Scientist: The target is a WYL domain-containing protein from Deferribacterales.

Target sequence: MLLNLHERVRVGAVFDSSPKPVWFSLSGEKVVVKEICYRWKERSGSDIIHKYTVTDGFNVFELSFSAMDACWYLEAMDEGDGK

Starting minibinder: SNVLRFELIKRVAKKGKEMGLNTIVVLDVERGEIEVFVPQPNEDGELEDKLVLVVAEDDGRYSLEPDKEGKSDPEVQRKAVKEIRKIVKEINAQ

Colleague: Every structure and effect here comes from a model's prediction of the interface, not from measurement.

Scientist: Is the binder worse after the replacements F6V, V26Y and L27I?

Colleague: Yes, it is predicted to bind far worse. Originally, binder Phe6 rests against target Phe15, Phe65 and Ala67, Val26 against target Arg10 and Trp23, and Leu27 against target Phe65 and Ala70. The variant has no reliable placement. Reshaping these hydrophobic side chains may spoil the fit, but their effects cannot be separated.

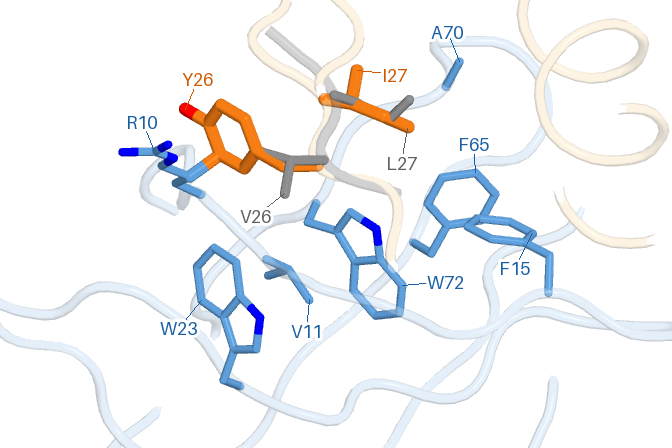
V26Y and L27I near target Arg10, Trp23 and Phe65, with old side chains gray, new ones orange and target residues blue. Here and below, any dashes link polar atoms that lie close in one sampled model; a bond that most other predictions lack is treated as absent in the text.

Scientist: Is binding lost with L27F alone?

Colleague: Yes, predicted binding declines. Leu27, on the binder's first strand, meets target Phe65 and Ala70, whereas phenylalanine leaves the binding arrangement uncertain. Both side chains are hydrophobic, so the ring's size or shape is the likely problem.

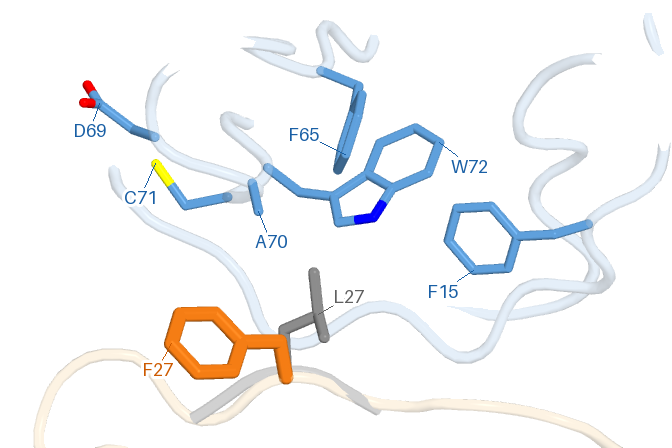
L27F beside target Phe15, Phe65 and Ala70.

Scientist: Should D49R be considered a gain-of-binding variant?

Colleague: No, it loses a great deal of predicted binding. Asp49, on the binder's third strand, hydrogen-bonds to target Trp23 and forms a salt bridge with target Lys30. No dependable complex emerges with arginine, which cannot accept that hydrogen bond and may repel the lysine.

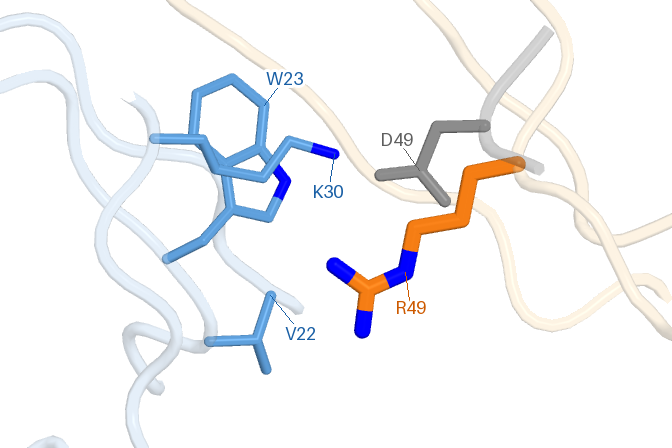
D49R with target Val22, Trp23 and Lys30.

Scientist: What happens to binding when the binder carries D49G instead?

Colleague: It is expected to deteriorate, though less severely. The complex is again uncertain, but glycine has no side chain to offer target Trp23 or Lys30. The comparison suggests that removing the carboxylate is costly and that a bulky positive group adds to the cost.

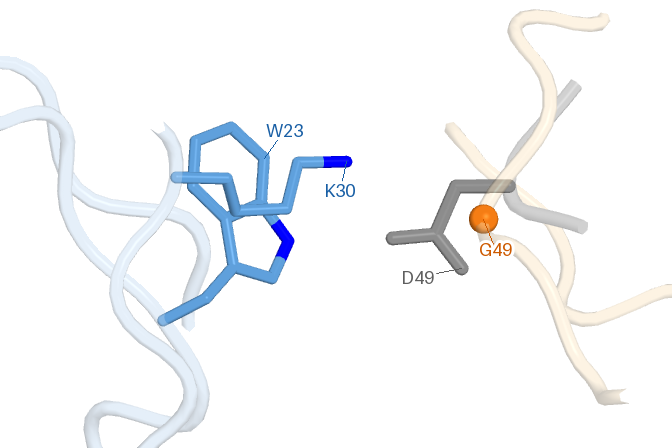
D49G with target Trp23 and Lys30.

Scientist: Should F6M go into affinity maturation?

Colleague: Yes, it seems to boost predicted binding greatly, and this variant becomes the working design. On the binder's first helix, Met6 keeps the contacts with target Phe15 and Phe65 but gives up Ala67. Binder Val29 also loses touch with target Arg8. The contacts alone do not explain the gain, though flexible methionine may settle against the aromatic rings more comfortably than phenylalanine does.

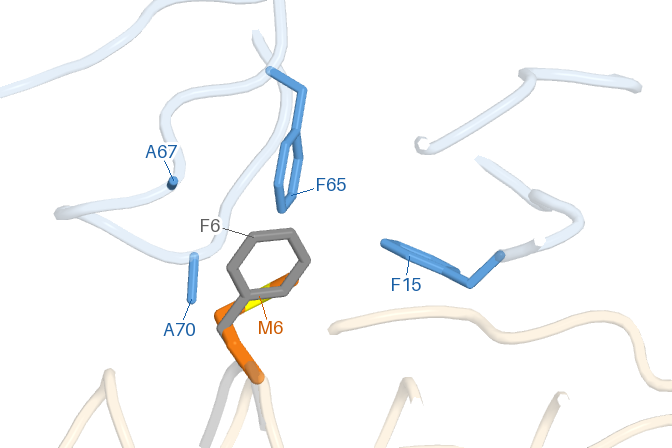
F6M among target Phe15, Phe65, Ala67 and Ala70.

Scientist: Is the variant with I24L, E30P and F37V a downgrade from that working design?

Colleague: Yes, a large predicted downgrade. Binder Leu24 retains target Gly12, Ala13 and Val22 and adds Trp23. However, Pro30 removes a binder loop's salt bridge to target Arg8, and Val37 loses a faint contact with target Arg10. Binder Glu35 also stops pairing with that Arg10, and binder Asp49 loses its hydrogen bond to target Trp23. Together, the polar losses may outweigh the added packing.

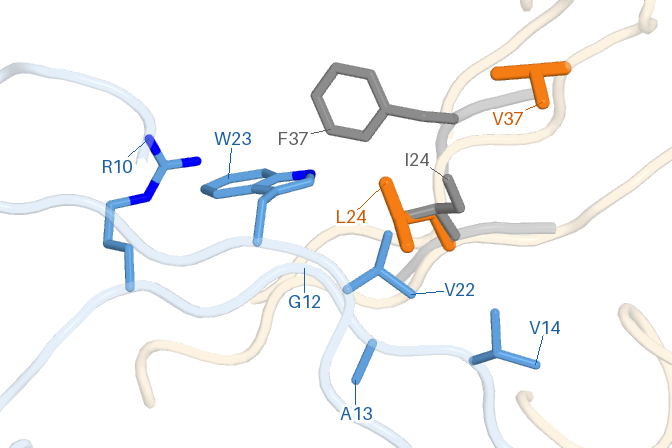
I24L and F37V near target Arg10, Gly12, Val22 and Trp23.

Scientist: Is the binder any worse after D44K?

Colleague: No, it is predicted to bind about the same. Neither aspartate nor lysine at this binder loop position steadily contacts the target, which probably explains why reversing the charge is tolerated. The working design keeps Asp44.

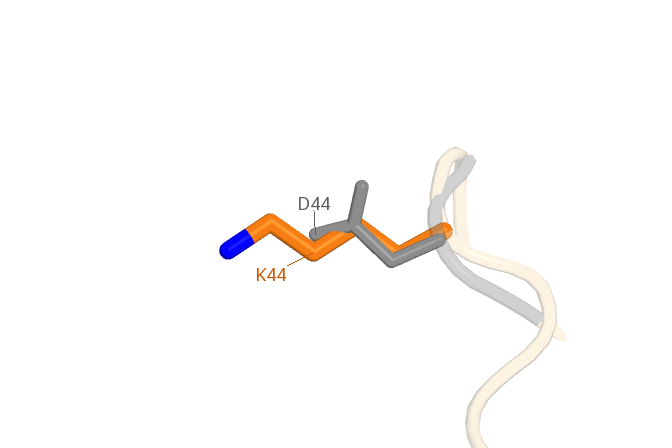
D44K, with no target residue close enough to draw.

Scientist: Is binding lost with V25Y, V26Y and D49I?

Colleague: Yes, modelled binding declines sharply. Binder Val25 makes a backbone-to-backbone hydrogen bond with target Ala13 and leans on target Phe15, while neighboring Val26 lies against target Arg10 and Trp23. The variant cannot be placed with confidence. Tyrosines may crowd this strand pairing, but losing the binder's Asp49 carboxylate could also account for much of the decline.

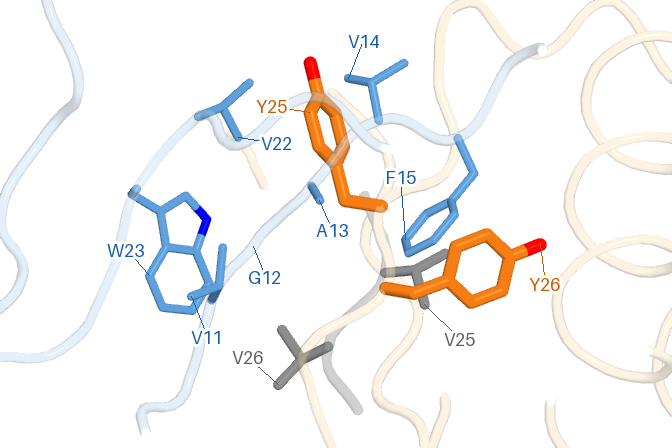
V25Y and V26Y near target Ala13, Phe15 and Trp23.

Scientist: Do N2K, M6Y and V26D make a gain-of-binding variant?

Colleague: No, the prediction is a heavy loss. Binder Asn2 touches target Met68 and hydrogen-bonds to its backbone, whereas Lys2 finds no steady partner. Binder Tyr6 keeps target Phe15 and Phe65 and adds Ala67. Binder Asp26 stays against target Trp23, and both it and binder Asp28 form salt bridges with target Arg10. New salt bridges need not pay for stripping water from charged groups, although no single cause is isolated here.

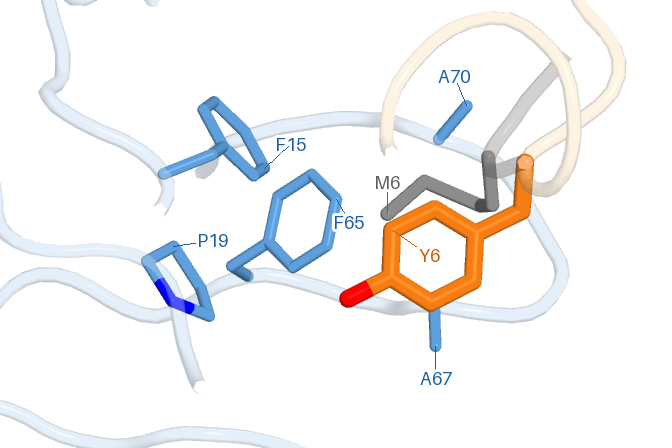
M6Y among target Phe15, Phe65 and Ala67.

Scientist: What happens when the binder carries K17G, V26N and D49V?

Colleague: Predicted binding deteriorates badly, leaving no trustworthy arrangement. In the working design, Lys17 on the first helix forms a salt bridge with target Asp16. Glycine removes that charge and may loosen the helix. Binder Asn26 puts a polar group where valine meets target Trp23, and Val49 cannot reproduce aspartate's polar bonds. Any of these could contribute.

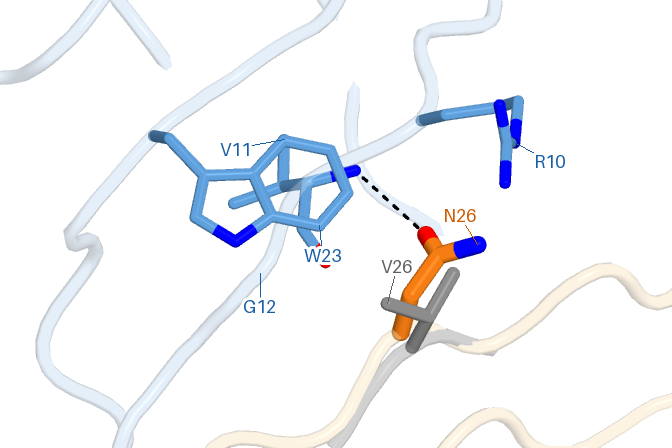
V26N near target Arg10, Gly12 and Trp23.

Scientist: Should K17Q go into affinity maturation?

Colleague: It is optional, as computed binding seems unaffected. Binder Gln17 trades the salt bridge with target Asp16 for a hydrogen bond, and binder Met6 loses contact with target Phe15. A neutral polar partner appears sufficient for that aspartate, but the working design retains Lys17.

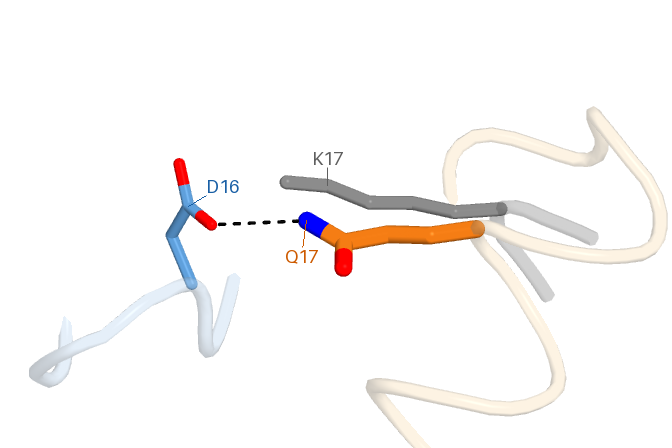
K17Q beside target Asp16.

Scientist: Should the variant with R5K, A13T and T23V be considered a downgrade?

Colleague: No, it is a predicted upgrade, and all three replacements join F6M in the working design. Before and after, binder position 5 grazes target Ala70, position 13 rests on target Phe15, and loop position 23 brushes target Ala13 and Val14. Threonine might fill more space between the first helix and that phenylalanine, but the unchanged contacts neither explain the gain nor single out a replacement.

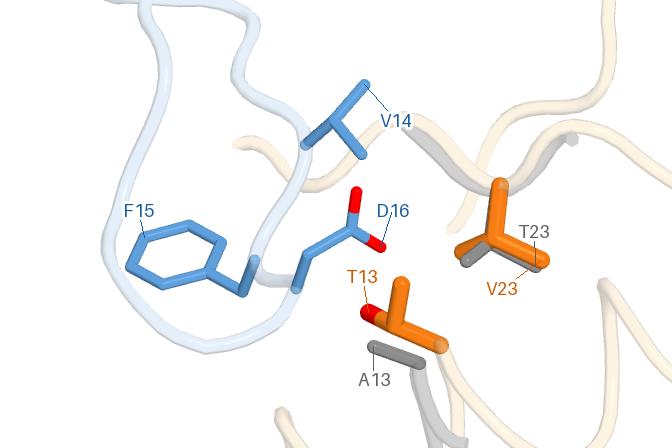
A13T and T23V near target Val14, Phe15 and Asp16.

Scientist: Is the binder worse than this working design after N2Y, E30M and D49W?

Colleague: Yes, it is expected to bind far worse. Binder Tyr2 touches target Ala67 and Met68 without asparagine's hydrogen bond, and Met30 only skims target Arg8 where glutamate forms a salt bridge. Binder Trp49 lies against target Val22 and Trp23, giving up aspartate's polar bonds. Although binder Ile24 gains target Ala13, hydrophobic contact seems a poor substitute for these polar interactions taken together.

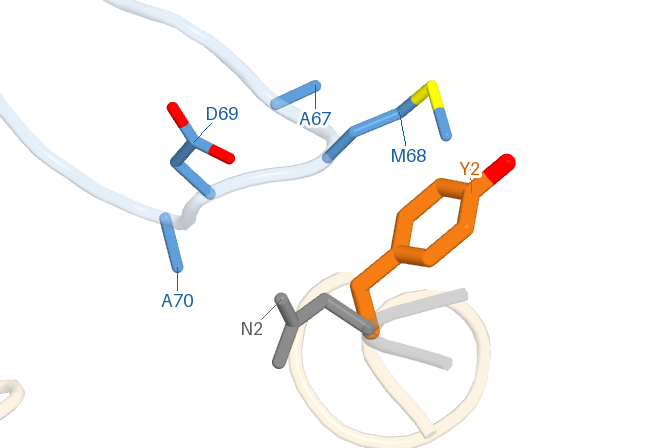
N2Y beside target Ala67, Met68 and Asp69.

Scientist: Is binding lost with I24Y?

Colleague: Yes, predicted binding falls steeply. Ile24, on the binder's first strand, sits against target Gly12 and Val22. Tyrosine keeps target Val22 but leaves Gly12 for Val14. Glycine lets a neighboring side chain approach the backbone closely, and the long aromatic group probably fits that spot poorly.

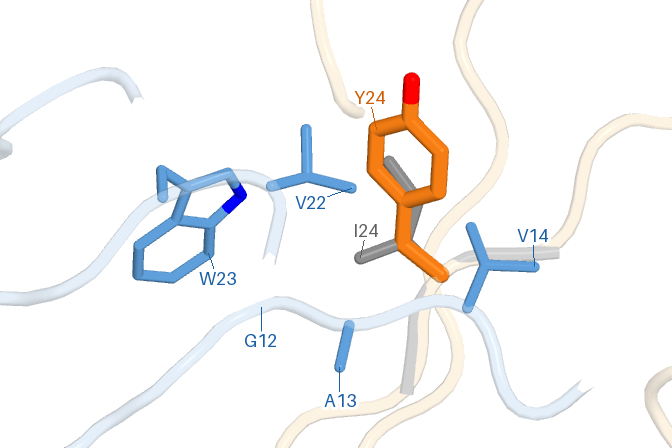
I24Y near target Gly12, Val14 and Val22.

Scientist: Do V23K, L27P and D49P count as a gain of binding?

Colleague: No, they bring a large predicted loss. Binder Lys23 remains peripheral, Pro27 exchanges target Phe65 for Trp72, and Pro49 loses target Trp23 and Lys30. Binder Lys5 and Met6 gain packing against target Ala70 as Asn2 loses it, and binder Ile24 picks up target Ala13. Proline lacks a backbone amide hydrogen, so it may disturb both strands as well as removing useful side chains.

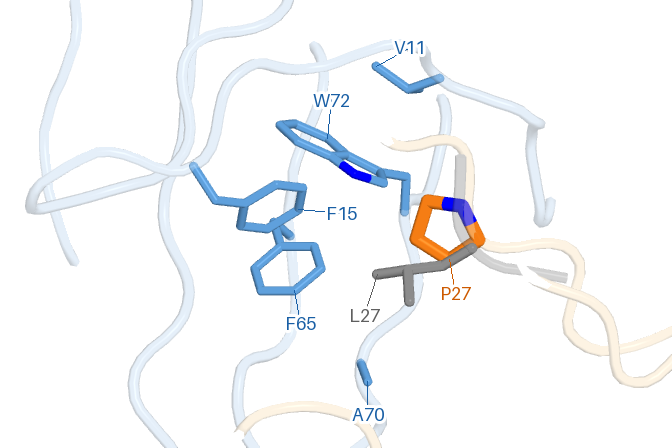
L27P near target Phe65, Ala70 and Trp72.

Scientist: What happens to binding with P41K?

Colleague: It is predicted to stay level, and the replacement is not carried forward. Neither residue at this site on the binder's second strand has a lasting target contact. Binder Asn2 loses its packing against target Met68 at no evident cost.

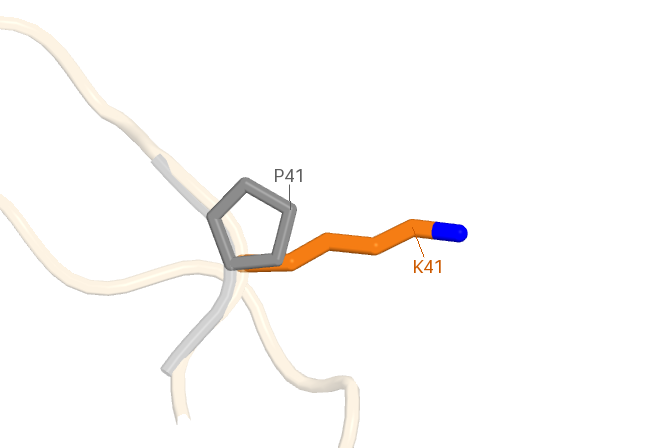
P41K, with no target residue near enough to appear.

Scientist: Should I24T go into affinity maturation?

Colleague: No, it seems to undermine predicted binding. Binder Thr24 keeps target Gly12 and gains Ala13 but loses Val22. Elsewhere, binder Thr13 gains a hydrogen bond to the backbone of target Phe15, while binder Asp49 loses its salt bridge to target Lys30. Threonine branches like isoleucine but may be too small and polar for this patch.

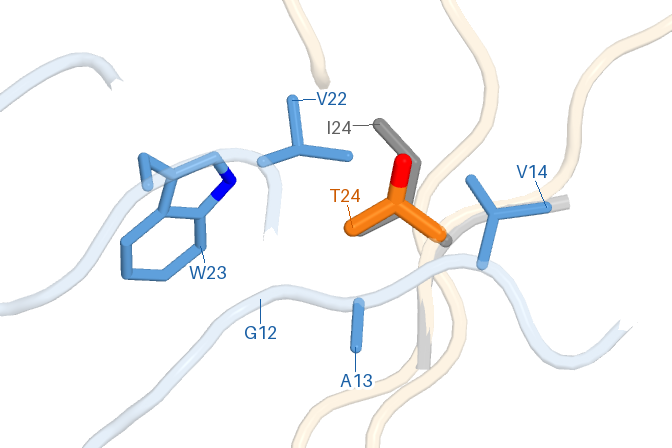
I24T near target Gly12, Ala13 and Val22.

Scientist: Would V29I be a downgrade?

Colleague: No, essentially a lateral move in the predictions, so the working design stands. In a binder loop, Val29 touches target Arg8 and Cys71, while isoleucine keeps only the arginine. Binder Asn2 also loses packing against target Met68. The cysteine contact appears dispensable.

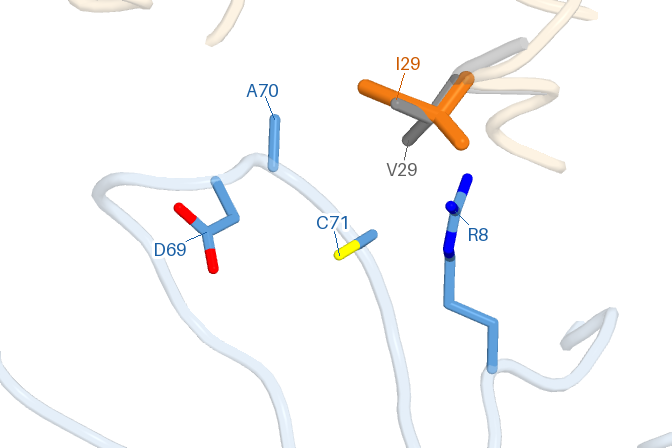
V29I beside target Arg8 and Cys71.

Scientist: Is the binder worse after V29P, P39T and K79E?

Colleague: No, modelled binding is about the same, and none is adopted. Binder Pro29 preserves the contacts with target Arg8 and Cys71, perhaps because a loop can accommodate its ring. Binder positions 39, on the second strand, and 79, on the second helix, have no steady target partner either way. Binder Asn2's packing against target Met68 disappears, as does Asp49's salt bridge to target Lys30, suggesting that this bridge is not the aspartate's whole value.

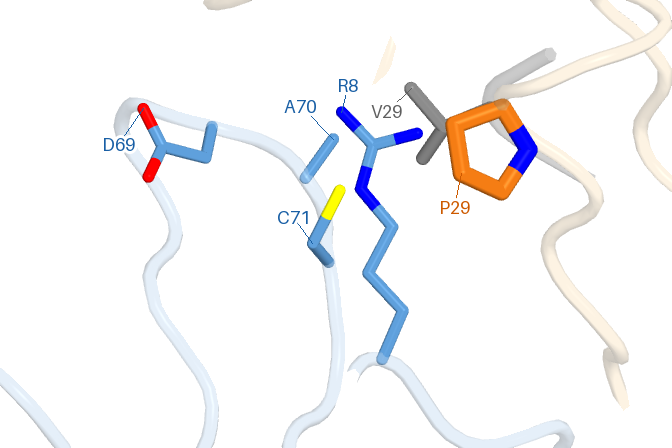
V29P beside target Arg8, Ala70 and Cys71.

Scientist: Which design is best overall?

Colleague: The one carrying R5K, F6M, A13T and T23V. It is predicted to bind far better than the start, with a confidently modelled interface.

Final sequence: SNVLKMELIKRVTKKGKEMGLNVIVVLDVERGEIEVFVPQPNEDGELEDKLVLVVAEDDGRYSLEPDKEGKSDPEVQRKAVKEIRKIVKEINAQ

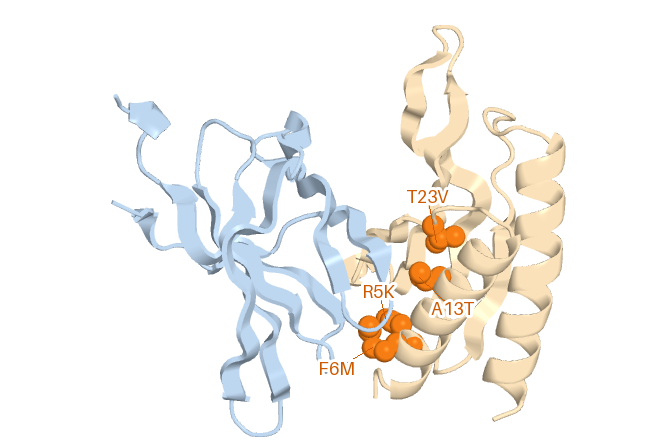
The final complex, with the target pale blue, the binder pale orange and side chains that differ from the start as orange spheres.

Scientist: What does this target want from a binder?

Colleague: The predictions favor a paired strand flanked by closely fitting, mostly aliphatic side chains. Binder Val25 bonds to the backbone of target Ala13, Ile24 covers target Gly12 and Val22, and Val26 meets target Arg10 and Trp23. Binder Met6, Ile9, Thr13 and Leu27 cover the aromatic patch formed by target Phe15 and Phe65. Single replacements in the binder favor methionine over phenylalanine at 6, leucine over phenylalanine at 27, and isoleucine over tyrosine or threonine at 24. The case for valine at 25 and 26 rests on combined replacements.

Around that core, they favor matched polar partners, most clearly binder Asp49 facing target Trp23 and Lys30. Binder Asn2 bonds to the backbone of target Met68, and Glu30 and Glu35 pair with target Arg8 and Arg10 respectively, though none is tested alone. Binder position 17 accepts lysine or glutamine, position 29 accepts valine, isoleucine or proline, and the noncontacting positions tried tolerate charge changes. The predictions argue against adding aromatic bulk to the core, making it more polar, or removing or reversing the charge at binder position 49.